# Designing a minibinder against a Vibrionaceae N-acetyltransferase

Target, an N-acetyltransferase from Vibrionaceae: MVGKNQQVSVERYDAESDYDFEPFDCGIEHLNQFLKSRMHKEADKGLLVPYLCFYLNDEGKKEVIGYFTLSSGSIEKAALTVRPRRDVSYSTVPCILLGRLAVCQSVQGQGLGKFLLGKAILQSLVSSKAIGVYAIALRAEEHNWPFYLQAGFTQSKHHDGKTFFYSLKQAEQYYKTLAKPR

Starting binder: DDDDDDDDSSSLKKFLSFFAGMAPYMGDYEEEFKELLSIFRDIESSSMSDEEALEKLEKLWDKLKEKYKETGDDNAALLLFIVSRLMNSLE

Predicted complex (target, then binder):
């Protein structure tokens, strides 16, 4: 176990920074390979923005132990309900897609995934101040559903039930209106 | 006692319980996050009045707002968001 008191940082991927991706292993090979071999290309093409969680190792390098990606996207308006709808609107609403969220196996179960999800929500709130964005949204396989439900995401029953969203409009409203109550 | 009479209260309870595990990663704000969680638990157990809780949360808000203005630290912004939601739920 890397030390319990190690300071972690989260930053937007910086192609000029000296990251160490080699020890990263979240237990899911396609997420390992994305970080190690594809992330820089997709970020360079403007397809997504990676956010890297790291600590400074004994050699002074940024050793990556977690990451998430955000991109722009849209979801069907019908997917924003908890009930399946028969009179489906085909119009869409703008969203931020949480495309990936991964944590090294060595630090799983220690709250880092929850921390990164909180950071993703916060970053989405910040971005929503500059452009119109209704929600942060994601797709999750069934074994991850409890994680997102417990975090307060709403599961859409539209289509295959794998779409989850967190409304940024409600969160932004609370953030903007919370002046000091007195 | 601390049941789910209010959907906002239930949602905040789930939110705070879920994110309590992120305290070790809050850096310089770990103690402020723990203070926030302690206030929440005192409200849930009825060992603190809403008026006392709002007073403590207001002081925490002011402290965090000053730190955010000085540093721009996203952890301070995250805590301000959470404190704001809790204060709102008490009004």
């Amino acid at each position: 176990m890397v030390g319990k008191n190690q300071q972690v940082s989260v930053e937007r991927y910086d192609a000029e920074s000296d990251y160490d991706f080699e020890p990263f292993d979240c237990g899911i090979e396609h997420l390992n390979q994305f970080l190690k071999s594809r992330m820089h290309k997709e970020a360079d093409k403007g397809l997504l923005v990676p956010y890297l969680c790291f600590y400074l190792n004994d050699e002074g390098k940024k050793e990556v132990i977690g990451y998430f990606t955000l991109s722009s996207g849209s979801i069907e308006k019908a997917a924003l309900t908890v009930r399946p709808r028969r009179d489906v609107s085909y119009s869409t609403v703008p969203c931020i897609l949480l495309g990936r969220l991964a944590v090294c196996q060595s630090v799983q179960g220690q709250g880092l995934g929850k921390f990164l999800l909180g950071k993703a929500i916060l970053q989405s709130l910040v971005s929503s101040k500059a452009i119109g964005v209704y929600a942060i949204a994601l797709r999750a396989e069934e074994h991850n559903w409890p994680f997102y439900l417990q975090a307060g995401f709403t599961q859409s029953k539209h289509h295959d039930g794998k779409t989850f969203f967190y409304s940024l409009k409600q969160a932004e409203q609370y953030y903007k209106t919370l002046a000091k109550p007195r | 006692d601390d049941d789910d009479d209010d959907d906002d209260s239930s949602s905040l309870k789930k939110f705070l319980s879920f994110f309590a595990g992120m305290a070790p990663y809050m850096g310089d704000y770990e103690e402020e996050f723990k203070e926030l969680l302690s206030i929440f638990r005192d409200i849930e157990s009825s060992s603190m009045s809403d008026e006392e809780a709002l007073e403590k949360l207001e002081k925490l808000w002011d402290k965090l707002k000053e730190k955010y203005k000085e540093t721009g630290d996203d952890n301070a912004a995250l805590l301000l968001f959470i404190v704001s939601r809790l204060m709102n739920s008490l009004e």

All structures and outcomes here are computed predictions, untested by experiment.

## Round 1: Leu78→Met and Phe81→Lys

In binder helix 4, Leu78 grazes target Gly118 and Leu122, while Phe81 rests against target Leu125, Ala171 and Tyr175. Carrying both mutations, the modelled complex appears far less stable than with the parent sequence. No reliable pose emerges. Burying lysine's charge among hydrophobic residues is a likely cause, though methionine may contribute.

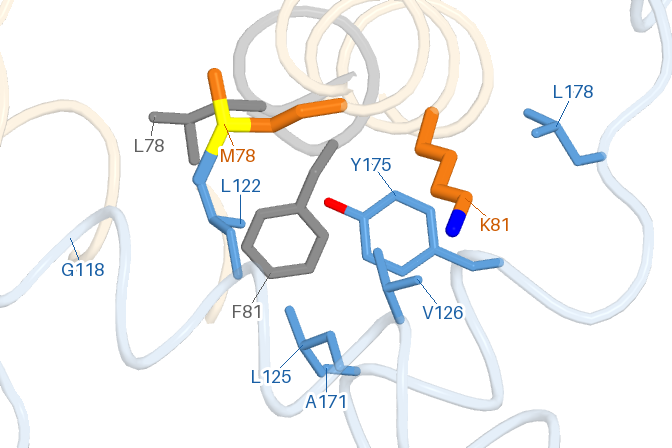
Phe81→Lys and Leu78→Met, with old side chains gray, new ones orange, and target residues including Leu122, Leu125 and Tyr175 blue. Only one of the repeated predictions is pictured each time, with dashes for its possible hydrogen bonds; the description keeps to bonds found in a majority of the models.

## Round 2: Tyr25→Gln, Arg85→Val and Asn88→Tyr

The binder's loop residue Tyr25 lies against target Val8, Gln110, Gly111, Leu112 and Phe115, hydrogen-bonding to the Gln110 backbone. In helix 4, Arg85 hydrogen-bonds to target Tyr166 and Asn88 contacts target Tyr174. Predicted affinity goes down. The binder's placement becomes uncertain, plausibly through losing the Tyr25 ring, although no mutation is isolated.

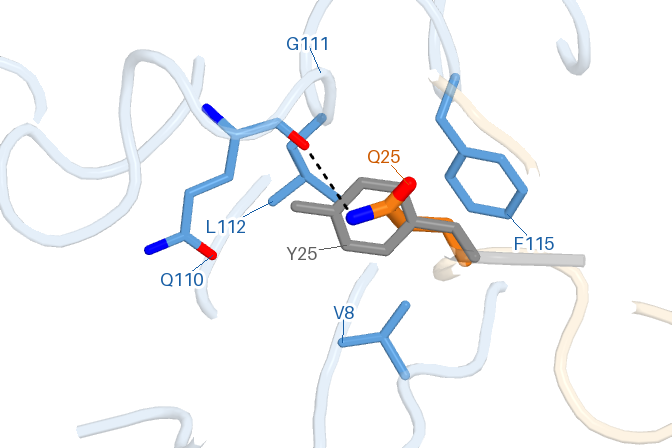
Tyr25→Gln beside target Val8, Gln110 and Phe115.

## Round 3: Phe18→Gly and Tyr25→Phe

Binder Phe18, in helix 1, nestles among target Lys114, Leu117, Phe147, Gln150 and Ala151; Tyr25 covers the patch around target Gln110. This variant is predicted to be affinity-lowering. The binder shifts, with Gly18 forming a backbone hydrogen bond to target Gly111 and Phe25 retaining only target Val8. New contacts through binder Phe15 and Met22 apparently cannot compensate.

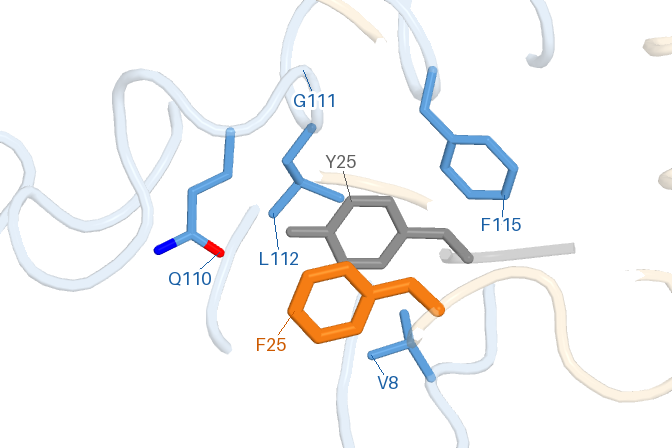
Tyr25→Phe beside target Val8, Gln110 and Phe115.

## Round 4: Phe15→Tyr and Ala77→Ile

Binder Phe15, in helix 1, brushes target Ala151 and Tyr166; Ala77, in helix 4, meets target Leu122. Against the parent sequence, the pair lowers predicted affinity. No dependable pose results. Branched isoleucine may crowd the target, or the added hydroxyl may fit poorly.

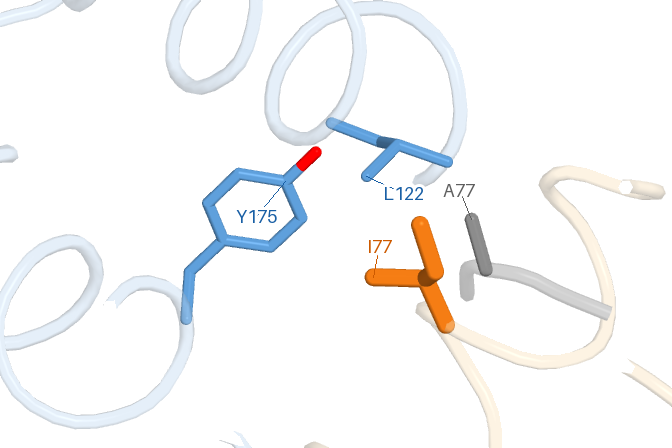
Ala77→Ile beside target Leu122 and Tyr175.

## Round 5: Met26→Val and Asn88→Tyr

The binder's loop residue Met26 contacts target Phe115, and Asn88 contacts target Tyr174. In a word, the prediction is better, and both mutations are kept. Val26 has no lasting contact, but Tyr88 lies against target Tyr174 and binder Met87 reaches target Leu178. Aromatic packing may outweigh the lost methionine contact.

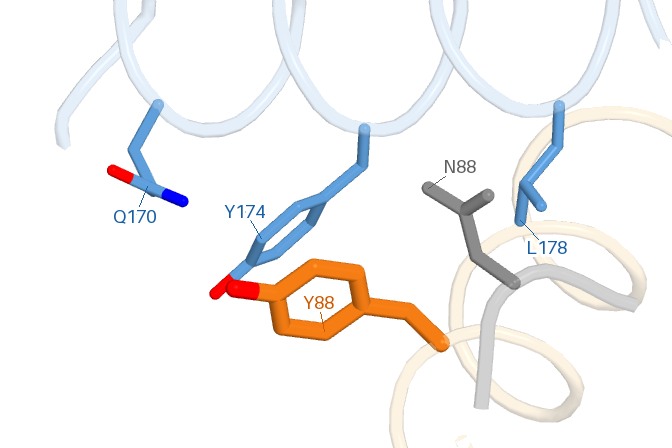
Asn88→Tyr beside target Gln170, Tyr174 and Leu178.

## Round 6: Met22→Lys

Binder Met22, in helix 1, leans on target Phe115. Following the mutation, the complex shows severely impaired predicted binding. The binder finds no convincing placement. Lysine is flexible like methionine, but its charged tip is probably costly to strip of water here.

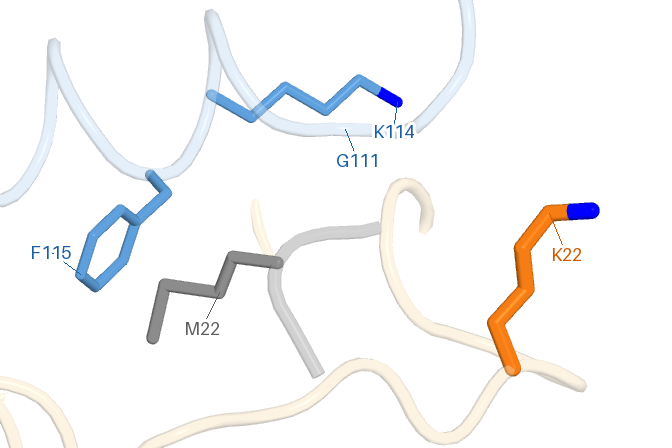
Met22→Lys, overlaid on the earlier design's pose, beside target Lys114 and Phe115.

## Round 7: Phe15→His and Met22→Phe

Binder Phe15 now skims target Gln150, while Met22 contacts target Phe115. With both mutations, the modelled complex appears less stable. His15 remains peripheral, and Phe22 meets target Lys114 as well as Phe115. These contacts do not explain the decline.

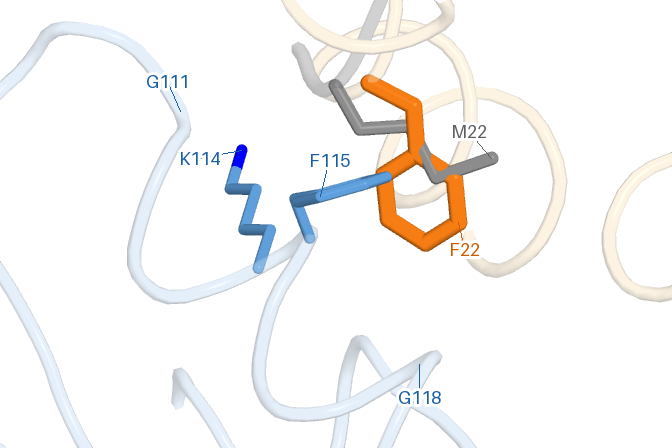
Met22→Phe beside target Lys114, Phe115 and Gly118.

## Round 8: Phe18→Pro

Binder Phe18 fills the pocket around target Leu117 and Phe147. Predicted affinity for the proline variant falls. Pro18 makes only glancing contacts, and the binder shifts, gaining helix 4 packing but losing Tyr25's hydrogen bond and Met87's contact. Proline probably underfills the pocket and may distort helix 1.

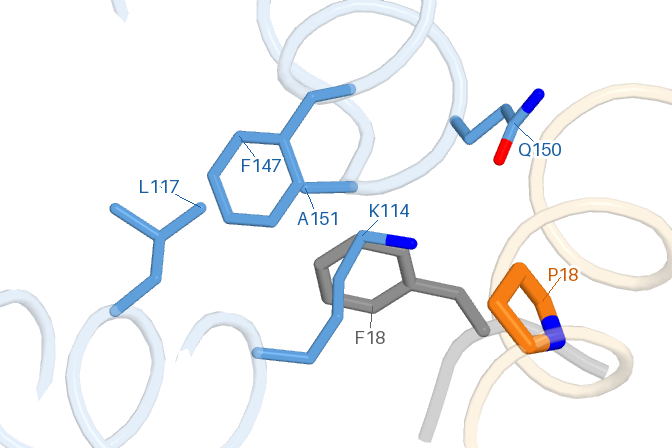
Phe18→Pro beside target Lys114, Leu117 and Phe147.

## Round 9: Lys14→Glu

Binder Lys14, in helix 1, just reaches target Gln150. The variant is predicted to be affinity-preserving, and the parent sequence stays. Glu14 only brushes target Leu149 and Gln150, suggesting that charge matters little at this edge.

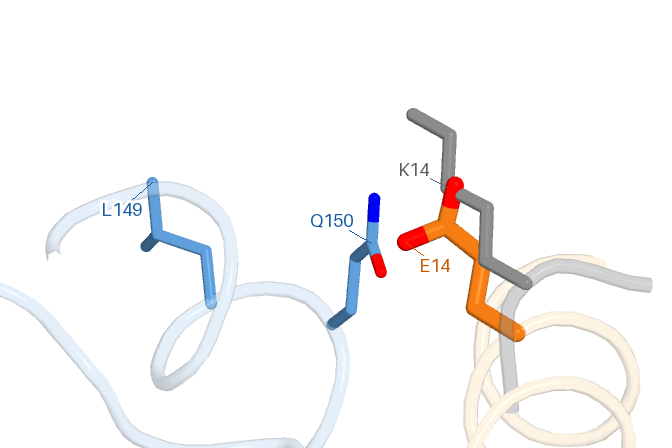
Lys14→Glu beside target Leu149 and Gln150.

## Round 10: Phe19→Leu and Lys65→Val

Binder Phe19, in helix 1, covers target Gly118; Lys65, in helix 3, hydrogen-bonds to the backbone of target Ala179. Relative to the parent sequence, the pair sharply lowers predicted affinity. The pose is unresolved. Leucine may poorly cover the flat surface at glycine, and valine's side chain cannot hydrogen-bond.

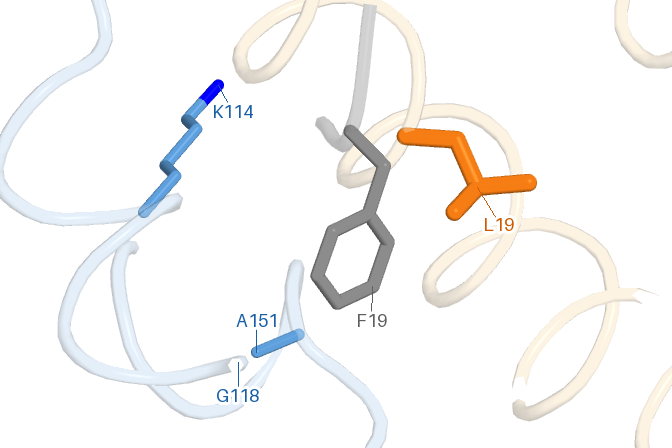
Phe19→Leu beside target Lys114, Gly118 and Ala151.

## Round 11: Lys65→Ala and Leu78→Val

Binder Lys65 bonds to target Ala179, and Leu78 now sits against target Phe115 and Gly118. The predicted verdict is much worse, with no trustworthy pose. Shorter side chains could sacrifice both interactions. Both variants lacking Lys65 fare badly, but neither isolates it.

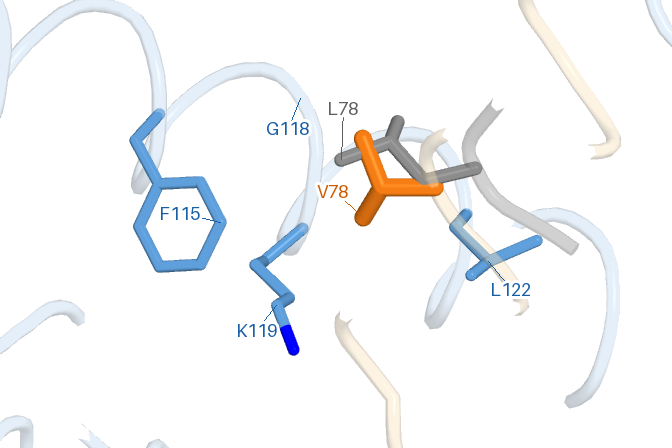
Leu78→Val beside target Phe115, Gly118 and Leu122.

## Round 12: Glu58→Arg and Glu91→Gln

Binder Glu58, in helix 3, has no persistent target contact, and terminal Glu91 grazes target Leu178. Following these mutations, predicted binding improves, and both carry forward. Arg58 also lacks a steady partner, while Gln91 brushes target Thr177. Binder Phe81, Ser84 and Arg85 gain contacts with target Tyr174, so the benefit may come indirectly from better seating of helix 4.

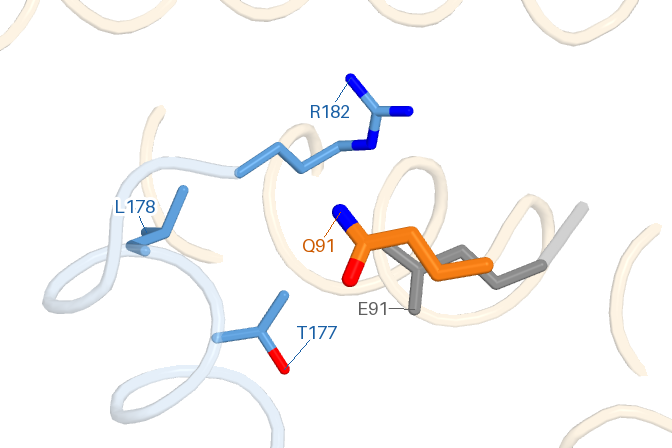
Glu91→Gln beside target Thr177, Leu178 and Arg182.

## Round 13: Gly21→Asn

Binder Gly21, in helix 1, lightly touches target Gln110, Gly111 and Lys114. Carrying asparagine, the modelled complex appears less stable. The same light contacts persist and binder Val26 gains target Phe115, leaving the loss unexplained.

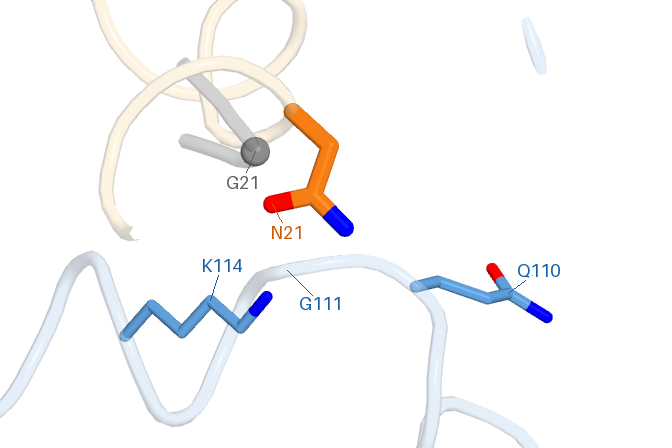
Gly21→Asn beside target Gln110, Gly111 and Lys114.

## Round 14: Phe18→Asp and Met22→Gln

Binder Phe18 occupies the pocket at target Leu117 and Phe147, and Met22 adjoins target Phe115. Predicted affinity drops steeply. No clear binding mode remains, probably because charged and polar groups are poor substitutes on these hydrophobic surfaces.

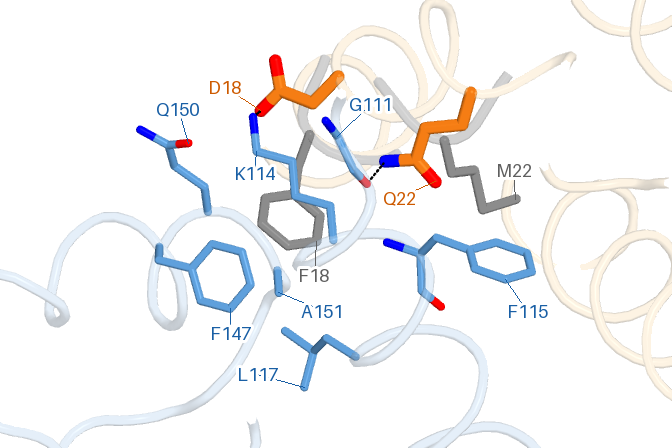
Phe18→Asp and Met22→Gln beside target Phe115, Leu117 and Phe147.

## Round 15: Leu16→Met

Binder Leu16, in helix 1, makes no consistent target contact. The variant is predicted to be affinity-enhancing and becomes the parent sequence. Met16 makes none either, so contacts offer no explanation; packing within the binder is one possibility.

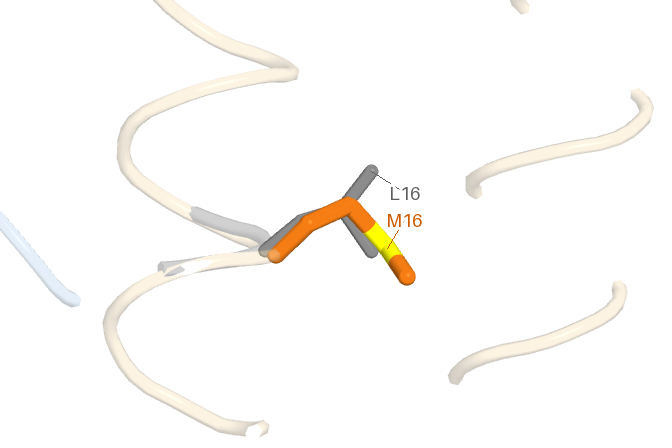
Leu16→Met, with no target residue close enough to draw.

## Round 16: Lys14→Arg, Asp74→Thr and Ser84→Ala

Binder Lys14 grazes target Gln150. In helix 4, Asp74 skims target Lys119 and Leu122, and Ser84 contacts target Tyr174 and Leu178. Together the mutations raise predicted affinity above the parent sequence, and all are kept.

Arg14 settles against target Gln150, Thr74 hydrogen-bonds to target Lys119, and Ala84 tucks against target Tyr174 and Tyr175. Binder Tyr88 also gains a hydrogen bond to target Gln170. Small, helix-favoring alanine plausibly suits the aromatic surface, but the credit cannot be divided.

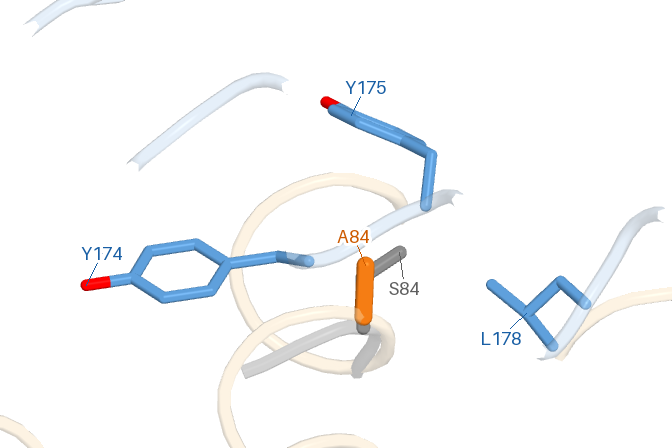
Ser84→Ala beside target Tyr174, Tyr175 and Leu178.

## Round 17: Arg14→Asn and Phe18→Gly

Binder Arg14 lies along target Gln150, which also lines the pocket holding binder Phe18. In a word, the prediction is worse. Both replacements scarcely reach the target. Binder Phe15 and Phe19 gain contacts, but these seem insufficient to replace the larger side chains.

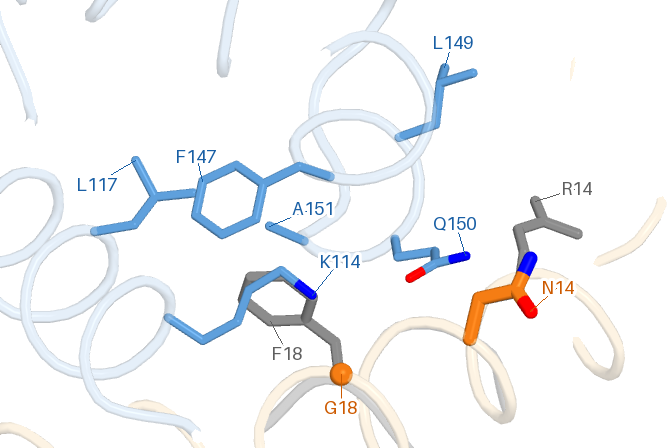
Phe18→Gly and Arg14→Asn beside target Leu117, Phe147 and Gln150.

## Round 18: Asp8→Lys and Arg85→Val

Binder Asp8, in helix 1, has no regular target partner; Arg85 rests on and hydrogen-bonds to target Tyr174. Following both mutations, predicted binding is essentially unchanged, and neither is kept. Lys8 stays unengaged and Val85 retains the packing, while the hydrogen bonds from binder positions 85 and 88 disappear. Those bonds may therefore contribute little.

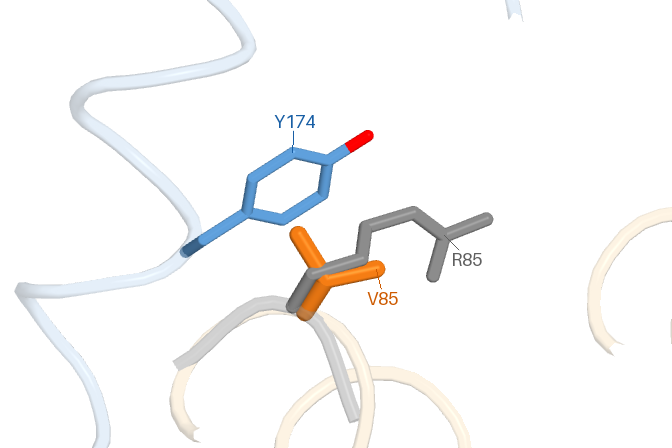
Arg85→Val beside target Tyr174.

## The final design

The best design comes from round 16 and is predicted to bind far better than the start. It carries Lys14→Arg, Leu16→Met, Met26→Val, Glu58→Arg, Asp74→Thr, Ser84→Ala, Asn88→Tyr and Glu91→Gln. In its confidently modelled interface, binder Arg58 hydrogen-bonds to the backbone of target Leu178, and binder Gln91 to target Thr177.

Final binder: DDDDDDDDSSSLKRFMSFFAGMAPYVGDYEEEFKELLSIFRDIESSSMSDEEALEKLRKLWDKLKEKYKETGDTNAALLLFIVARLMYSLQ

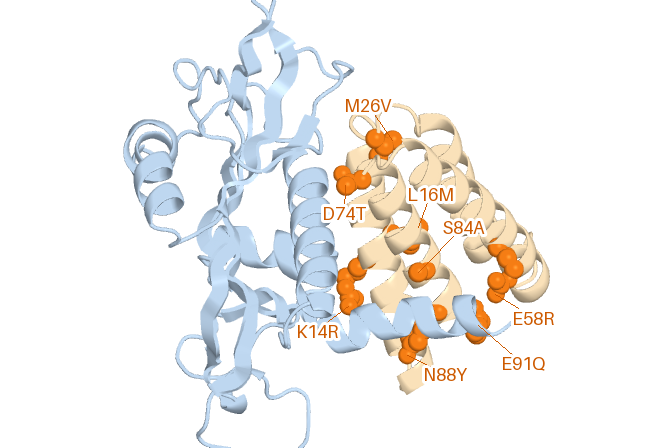
The final complex, with the target pale blue, the binder pale orange, and side chains that differ from the start as orange spheres.

## What this target wants from a binder

The predictions favor a hydrophobic face on binder helix 1 and the following loop: Phe18 in the pocket at target Leu117 and Phe147, Phe19 over target Gly118, flexible Met22 against target Phe115, and Tyr25 offering a ring and a hydroxyl near target Gln110. Single mutations support the choices at 18 and 22; the other evidence comes from combinations.

On helix 4, they favor nonpolar Leu78 and Phe81, small residues at 77 and 84, a hydrogen-bonding partner for target Lys119 at 74, and an aromatic ring at 88 against target Tyr174. Binder positions 14 and 85 appear more tolerant.

The predictions disfavor removing the ring at binder position 18, putting charge into the hydrophobic face, and replacing Gly21 with asparagine. Less certainly, they also argue against giving up binder Lys65.